The target is a DUF1902 domain-containing protein from Desulfobulbales, possibly a single domain of it. Its binding site joins a helical face to neighbouring strands and an acidic loop.

Target sequence: MTELLIIKAKEGYYRFTDDGYLPCEMNKGSVFPLEQVDKAKRLCAALQQDGIADAALIKLTIIEEPYVER

The binder is a nanobody of 121 residues, starting as: AVQLQASGGGFVQPGGSLRLSCAASGFTFGGIRTGWFRQAPGKEREFVSSISLLGDSINYADSVKGRFTISRDNSKNTVYLQMNSLRAEDTATYYCAKPKVTEDGSYWAYWGQGTQVTVSS

Here is the predicted structure of the unmutated complex.
Amino acid sequence: MTELLIIKAKEGYYRFTDDGYLPCEMNKGSVFPLEQVDKAKRLCAALQQDGIADAALIKLTIIEEPYVER
Amino acid sequence: AVQLQASGGGFVQPGGSLRLSCAASGFTFGGIRTGWFRQAPGKEREFVSSISLLGDSINYADSVKGRFTISRDNSKNTVYLQMNSLRAEDTATYYCAKPKVTEDGSYWAYWGQGTQVTVSS
């Protein structure tokens, strides 16, 4: 079981680069391990200050299981 | 509209100090890195320094390393450039800029009005 943080708002998920951020679909969004929660919170707050007031941290829970065809 | 305002320029003797400020207003875009550039008369504009959104990625031109310090104030959406040990060759109009970030990269798209820095005896 893997837990990650991602940032989401009405327009979609967010990808962060060295120069800034972009809205994107979930599969391109930046993810953060829980050890980096302080960084993820600072990024979320920065988006809110930049006018994305509904930006929020979302916890992703990823469960792996063998693929079985039916 | 996006507006950037650079301020804090002035006249100073060699070895002196100045602090420049870059404040943003009306800004609702991504692309949060802030850069400082300068341009002396008859010369091309040159990169001075830049700072990332969180302040954890900072760049300096070789000519200013150890003398200039870039920082940002979390509460005021303002970036500062502390200029110490100023030299005559630092004389220029100083500009702040922010990038436009796209899926394929970024470029310095938003520019403020400049502030004049003059270093002279």

Numbering is sequential along each chain and follows no antibody scheme. All structures and binding changes here are computed from predicted interfaces, not measured.

At the start, the binder's CDR1 loop sets Ile32 against target Tyr21 and pairs Arg33 with target Asp18 and Asp19. CDR2 leans on the helix, while CDR3 reaches target Asp19, Gly20 and Leu22. Each design mutates the best binder so far, called the baseline, and is compared with it.

A colleague wonders whether the Thr28Gln/Glu103Val variant binds more poorly or more strongly than the baseline; what would you say? More poorly, by prediction, so the baseline stands. Binder Thr28 in CDR1 has no lasting target contact, and Glu103 in CDR3 only grazes target Arg15 and Leu22. The variant cannot be placed reliably on the target, and such light contacts do not explain why.

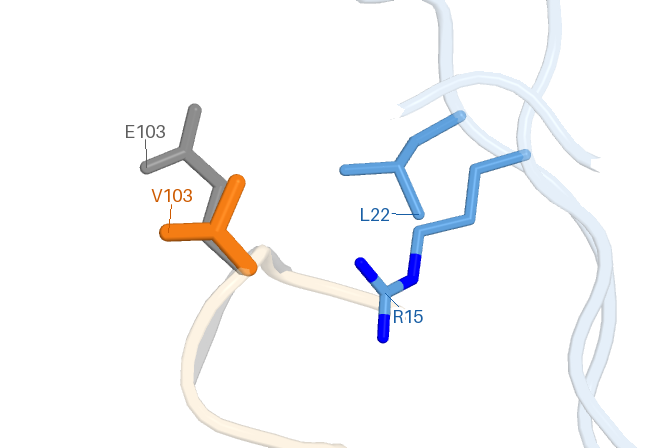
Glu103Val near target Arg15 and Leu22, with the old side chain gray, the new one orange and target residues blue. In every panel, a dashed line is a polar contact in that particular model; the text follows the consensus of the predictions, so the two can differ.

Does Ile32Trp strengthen how the binder holds onto the target? Yes, predicted binding is far stronger, and this design becomes the baseline. Where isoleucine rests only on target Tyr21, tryptophan also reaches Phe16, Gly20, Leu43, Ala46 and Leu47. It hydrogen-bonds to target Asp50, and its backbone pairs with that of target Asp19. The broad indole ring seems to fill a hydrophobic hollow between strands and helix, outweighing binder Leu53's lost contact with target Ala46.

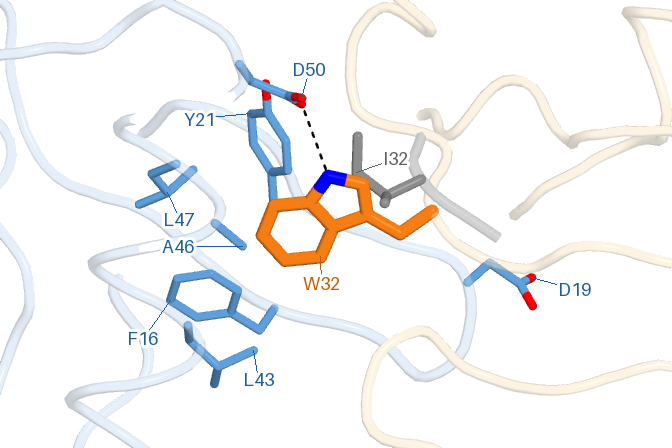
Ile32Trp among target Phe16, Asp19, Tyr21, Leu43, Ala46, Leu47 and Asp50.

How does Asp56Gln/Ser106Lys change affinity for the target? It is predicted to lower it sharply, and the pair is dropped. In the baseline, Asp56 in CDR2 forms a salt bridge with target Lys39, and Ser106 in CDR3 hydrogen-bonds to target Asp19. Glutamine removes a charge and lysine may crowd a spot suited to a small hydroxyl, but the variant has no dependable structure and neither mutation is isolated.

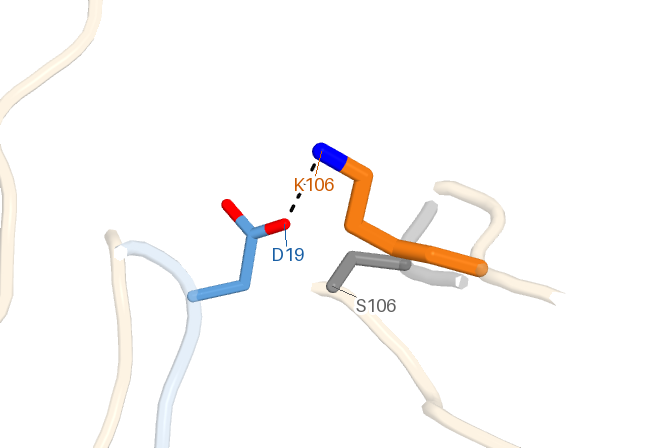
Ser106Lys beside target Asp19.

What is the expected affinity change for the Phe29Ser/Ser52Asn variant? An increase, so both mutations join Trp32 in the baseline. Position 29 in CDR1 has no persistent target contact before or after, and position 52 in CDR2 only brushes target Asp18 either way. Binder Leu53 regains target Ala46, while binder Pro99 eases off target Asp19. The loops may settle differently, but the contacts neither explain the gain nor show which mutation supplies it.

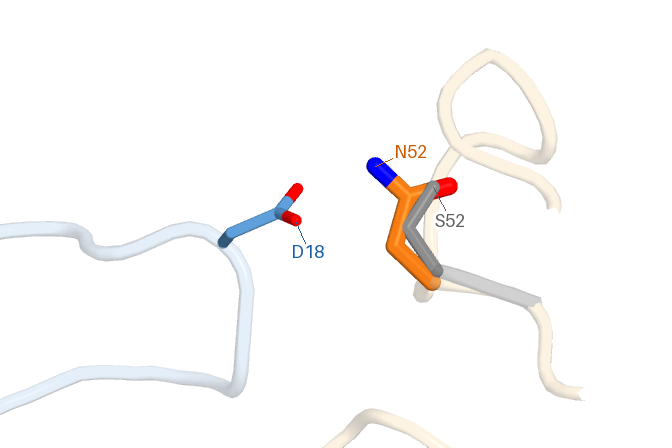
Ser52Asn beside target Asp18.

Is Pro99Gly expected to be affinity-enhancing or affinity-reducing? It is expected to be strongly reducing, so proline stays. This CDR3 residue just skims target Asp19, and glycine makes no stable contact. Binder Arg33 loses its salt bridge to target Asp18 and binder Leu53 leaves target Ala46, despite some new packing elsewhere. Proline's rigid ring may help hold its neighbours in position.

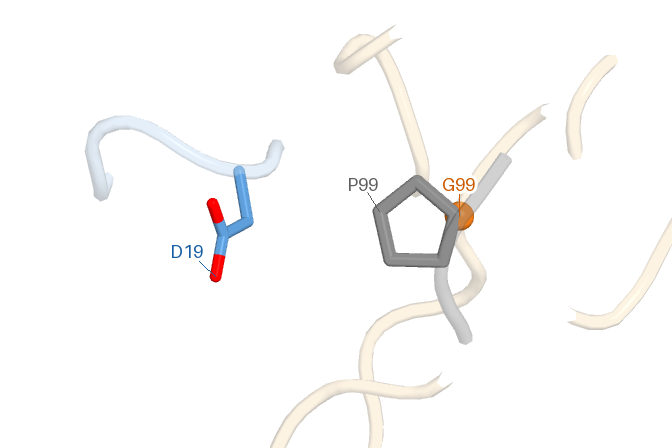
Pro99Gly beside target Asp19.

After Pro99Leu, how well does this binder bind? Much less well in the model, and the baseline is kept. Leucine presses against target Asp19, but binder Arg33 and Ser57 lose their polar links to target Asp18, and the backbone of binder Leu54 loses its hydrogen bond to target Arg42. The local contact apparently comes at the expense of the surrounding network.

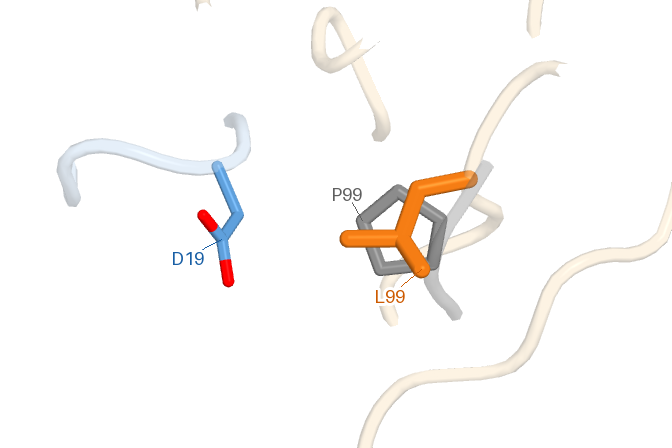
Pro99Leu beside target Asp19.

If a colleague asks whether Gly31Pro/Leu54Ile binds better or worse than the baseline, what is your opinion? The prediction is far worse, so neither mutation is kept. In CDR2, isoleucine retains leucine's contacts with target Lys39, Arg42 and Leu43, while position 31 in CDR1 still only grazes target Asp19. Binder Phe27 comes off target Asp50, although binder Asp56 gains a salt bridge to target Lys39. Proline might strain CDR1, but the contacts leave so large a loss unexplained.

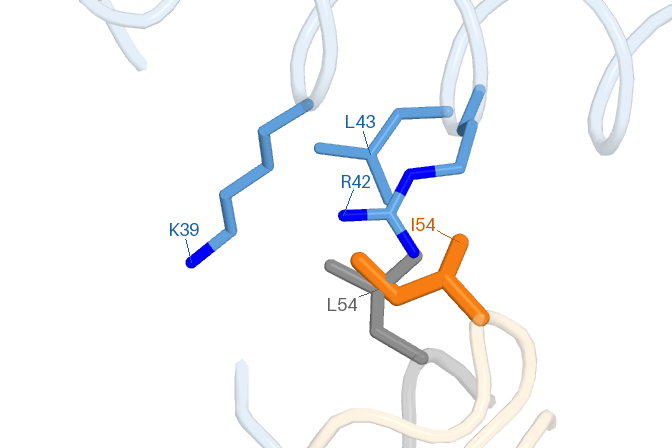
Leu54Ile against target Lys39, Arg42 and Leu43.

Does Trp32Met tighten the binder's hold on the target? No, modelled binding gets much weaker, and tryptophan stays. Methionine keeps the backbone bond to target Asp19 and touches target Gly20, Tyr21 and Ala46, but gives up Phe16, Leu43, Leu47 and the hydrogen bond to Asp50. A slim, flexible hydrophobic chain seems a poor substitute for the indole.

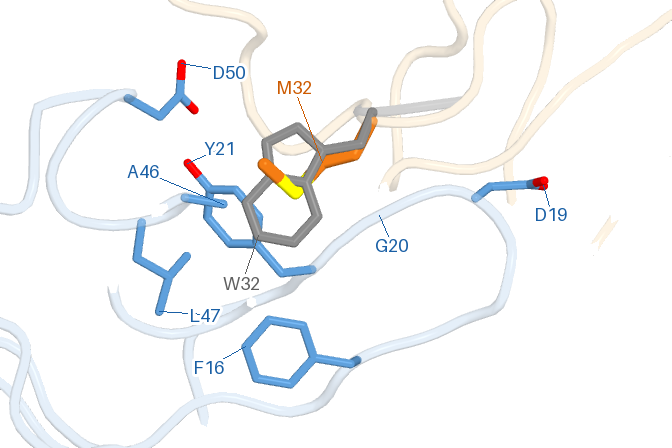
Trp32Met among target Phe16, Asp19, Gly20, Tyr21, Ala46, Leu47 and Asp50.

How does Pro99Met change affinity? It lowers computed affinity, leaving the baseline as it is. Methionine lies against target Asp19 more fully than proline does, and binder Val101 gains contact with target Gly20. The salt bridge from binder Arg33 to target Asp18 survives, which may be why the penalty is milder than with glycine or leucine. The loss itself may reflect backbone shape, since no contact accounts for it.

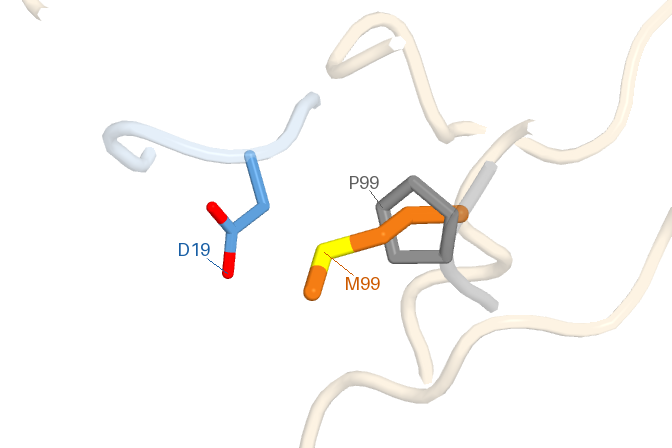
Pro99Met beside target Asp19.

What affinity change is expected for Trp32Leu/Pro99Arg? A large decrease is predicted, and the design is set aside. Leu32 keeps the backbone bond to target Asp19 and the packing against target Gly20 and Tyr21, but loses Phe16 and the whole helix. Arg99 adds a salt bridge to target Asp19, yet that attractive charge pairing does not rescue the combination.

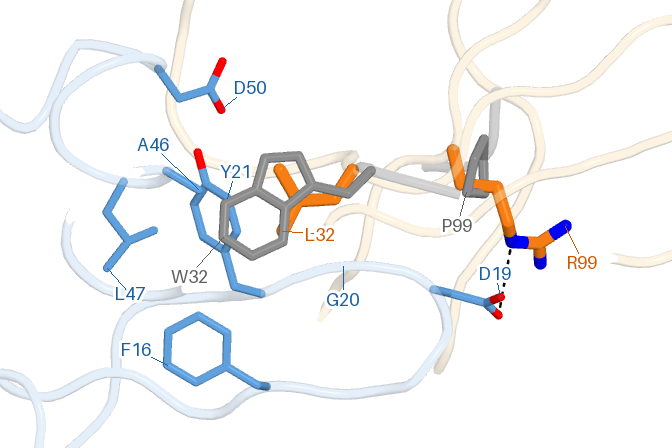
Trp32Leu/Pro99Arg with target Phe16, Asp19, Gly20, Tyr21, Ala46, Leu47 and Asp50.

Should we expect Arg33Tyr to enhance or reduce affinity? It is expected to reduce it greatly, so arginine remains. Binder Arg33 forms salt bridges with both target Asp18 and Asp19, along with a backbone hydrogen bond to the latter. The tyrosine variant yields no trustworthy bound arrangement, plausibly because a neutral ring cannot replace a positive charge beside two carboxylates.

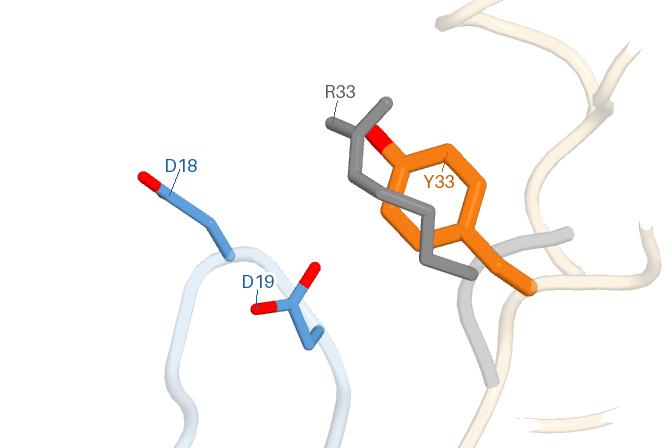
Arg33Tyr beside target Asp18 and Asp19.

After Phe27Gln, how well does the nanobody bind? About as well as before, by prediction, and the baseline is unchanged. Phe27 in CDR1 rests on target Asp50 and Gly51, whereas glutamine finds no regular partner. Binder Leu53 also slips off target Ala46. These contacts appear to contribute little.

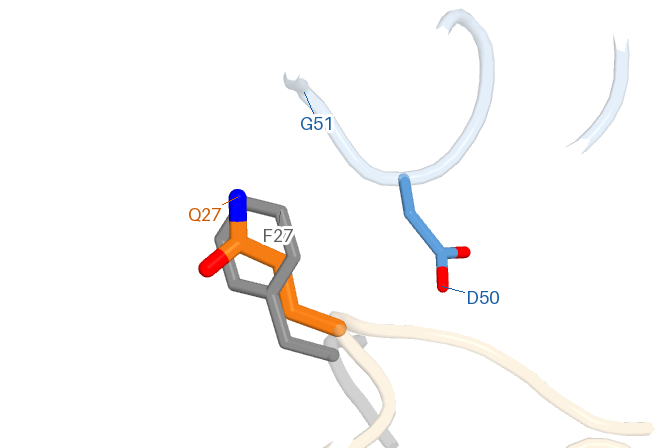
Phe27Gln near target Asp50 and Gly51.

Would you tell a colleague that Trp32Leu/Val101Gly binds more strongly or more poorly than the baseline? Far more poorly, according to the model, so it is not carried forward. The design removes both the indole spanning the target's strands and helix and the CDR3 valine lying on target Asp19 and Leu22. No reliable complex emerges, and this pair alone cannot tell us what each mutation costs.

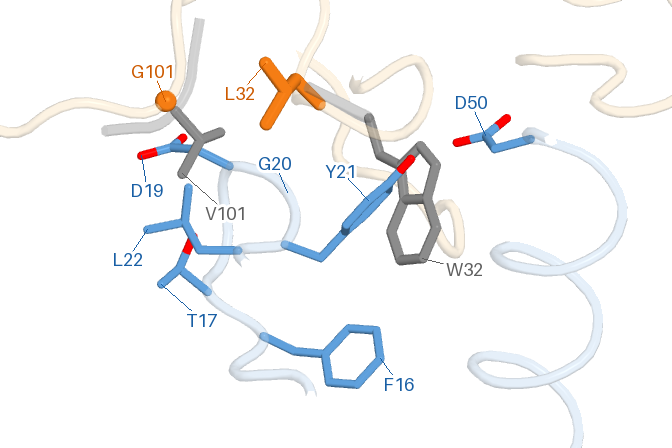
Trp32Leu/Val101Gly with target Phe16, Thr17, Asp19, Gly20, Tyr21, Leu22 and Asp50.

Does Val101Gly alone strengthen the binder's grip? No, predicted binding gets far weaker, and valine is retained. Even with Trp32 present, the binder's placement becomes uncertain. Glycine has no side chain to cover target Asp19 and Leu22, and its flexibility may also loosen CDR3.

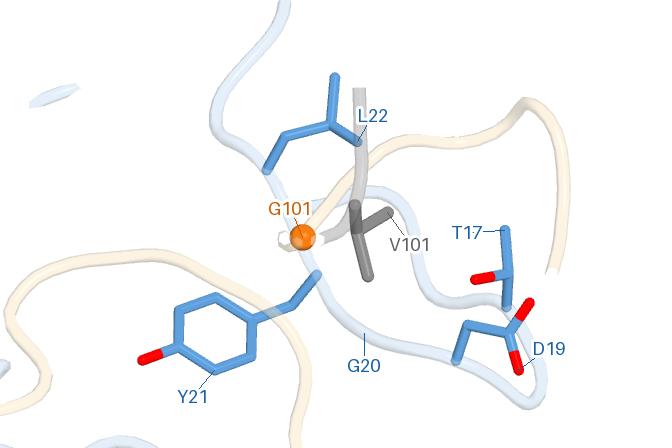
Val101Gly near target Thr17, Asp19, Gly20, Tyr21 and Leu22.

What does Val101Arg/Glu103Val do to affinity? It lowers it steeply in the prediction, and the baseline holds. A long, charged side chain replaces the compact valine on target Asp19 and Leu22, and a glutamate at the edge of that same leucine turns hydrophobic. Arginine may fit poorly despite the nearby acid, but there is no credible pose to inspect, and Glu103Val could share the blame.

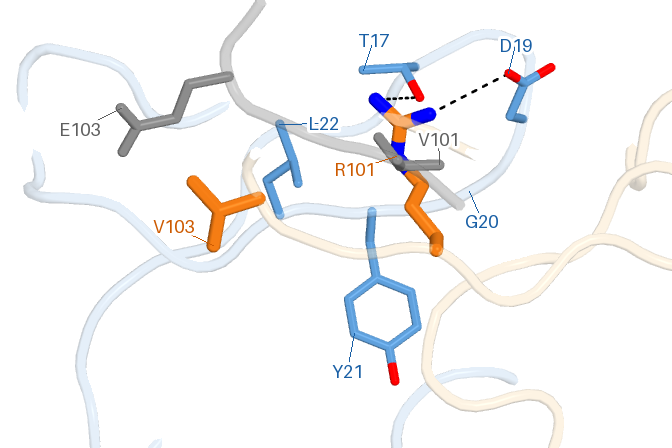
Val101Arg/Glu103Val near target Thr17, Asp19, Gly20, Tyr21 and Leu22.

What is the expected affinity change for Trp32Leu by itself? A decrease, so the baseline keeps tryptophan. Leucine again holds only target Asp19, Gly20 and Tyr21, apparently too short to reach the helix and unable to donate a side-chain hydrogen bond to target Asp50. The predicted loss is smaller than for Trp32Leu/Pro99Arg, suggesting that Arg99 does harm there despite its salt bridge.

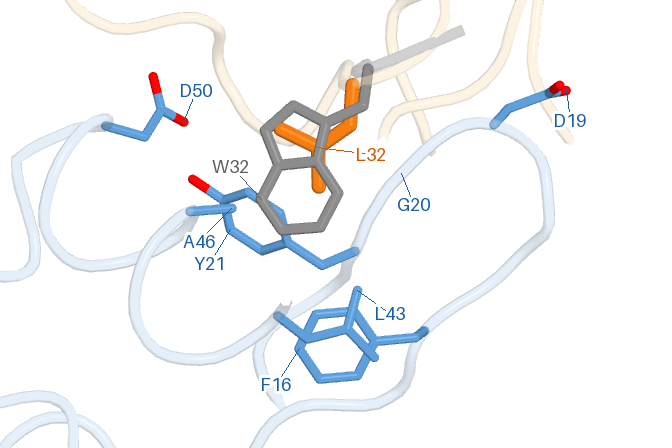
Trp32Leu among target Phe16, Asp19, Gly20, Tyr21, Leu43, Ala46 and Asp50.

Is Tyr107Glu expected to be affinity-enhancing or affinity-reducing? It is expected to be neither, and it is not adopted. Neither side chain at this CDR3 position engages the target consistently, which probably explains why so different a residue is tolerated. Binder Trp32 loses touch with target Leu43 at no evident cost.

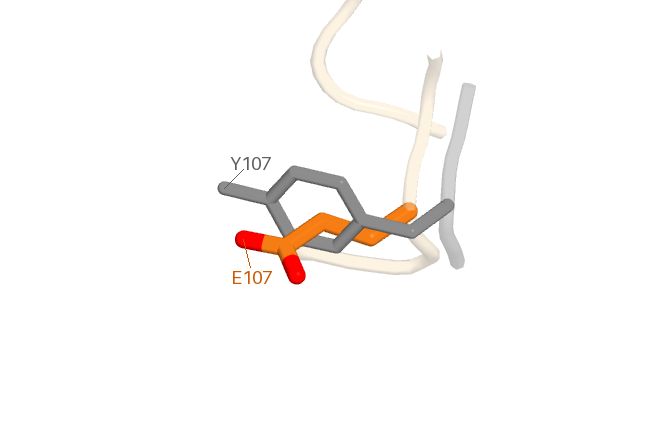
Tyr107Glu, with no target residue close enough to be drawn.

After Thr28Tyr/Trp32Tyr, how well does this binder bind? Far less well, as modelled, and the pair is discarded. Tyr28 lies against target Asp50, which threonine only grazes, while binder Phe27 loses that contact. Tyr32 keeps a hydrogen bond to target Asp50 and adds one to the backbone of target Ala46, but misses target Phe16, Leu43 and Leu47. Lost hydrophobic packing is a likely cause, though the two mutations are not separated.

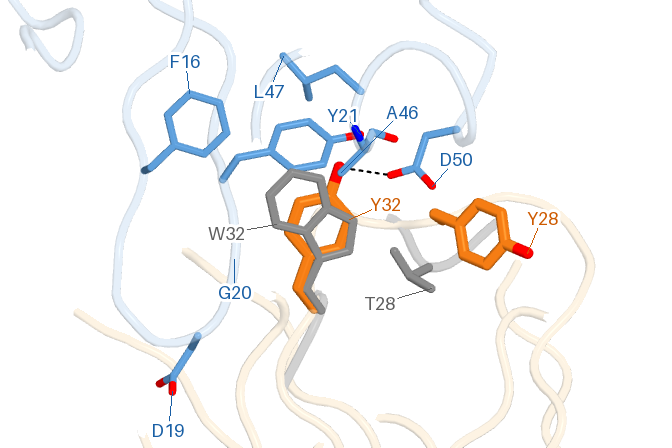
Thr28Tyr/Trp32Tyr with target Phe16, Asp19, Gly20, Tyr21, Ala46, Leu47 and Asp50.

The best design overall is Phe29Ser/Ile32Trp/Ser52Asn. It is predicted to bind far better than the starting nanobody, with moderate confidence in its modelled interface.

Final sequence: AVQLQASGGGFVQPGGSLRLSCAASGFTSGGWRTGWFRQAPGKEREFVSSINLLGDSINYADSVKGRFTISRDNSKNTVYLQMNSLRAEDTATYYCAKPKVTEDGSYWAYWGQGTQVTVSS

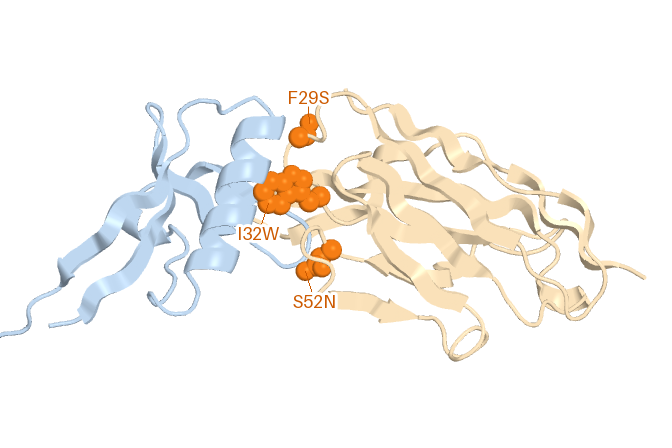
The whole final complex, with the target pale blue, the binder pale orange and the side chains of Phe29Ser/Ile32Trp/Ser52Asn as orange spheres.

Against this target, the predictions favor tryptophan at binder position 32, where one ring system spans target Phe16, Tyr21 and the hydrophobic face of the helix while hydrogen-bonding to Asp50. They favor a positive arginine at 33 facing target Asp18 and Asp19, a compact hydrophobic valine at 101 against target Leu22, and proline at 99, probably for loop shape. Around these, binder Leu54 lies on the helix, and the small hydroxyls of binder Ser57 and Ser106 bond to the acidic loop, though no single mutation establishes their worth. Binder Ser29 and Asn52 are favored as a pair, and positions 27 and 107 tolerate the substitutions tried.

The predictions argue against shrinking residue 32, trading the charge at 33 for an aromatic ring, stripping the side chain from 101 or replacing Pro99. They also warn against adding positive charge simply because the target loop is acidic: every design with a new lysine or arginine near target Asp19 fares much worse, although each carries a second mutation too.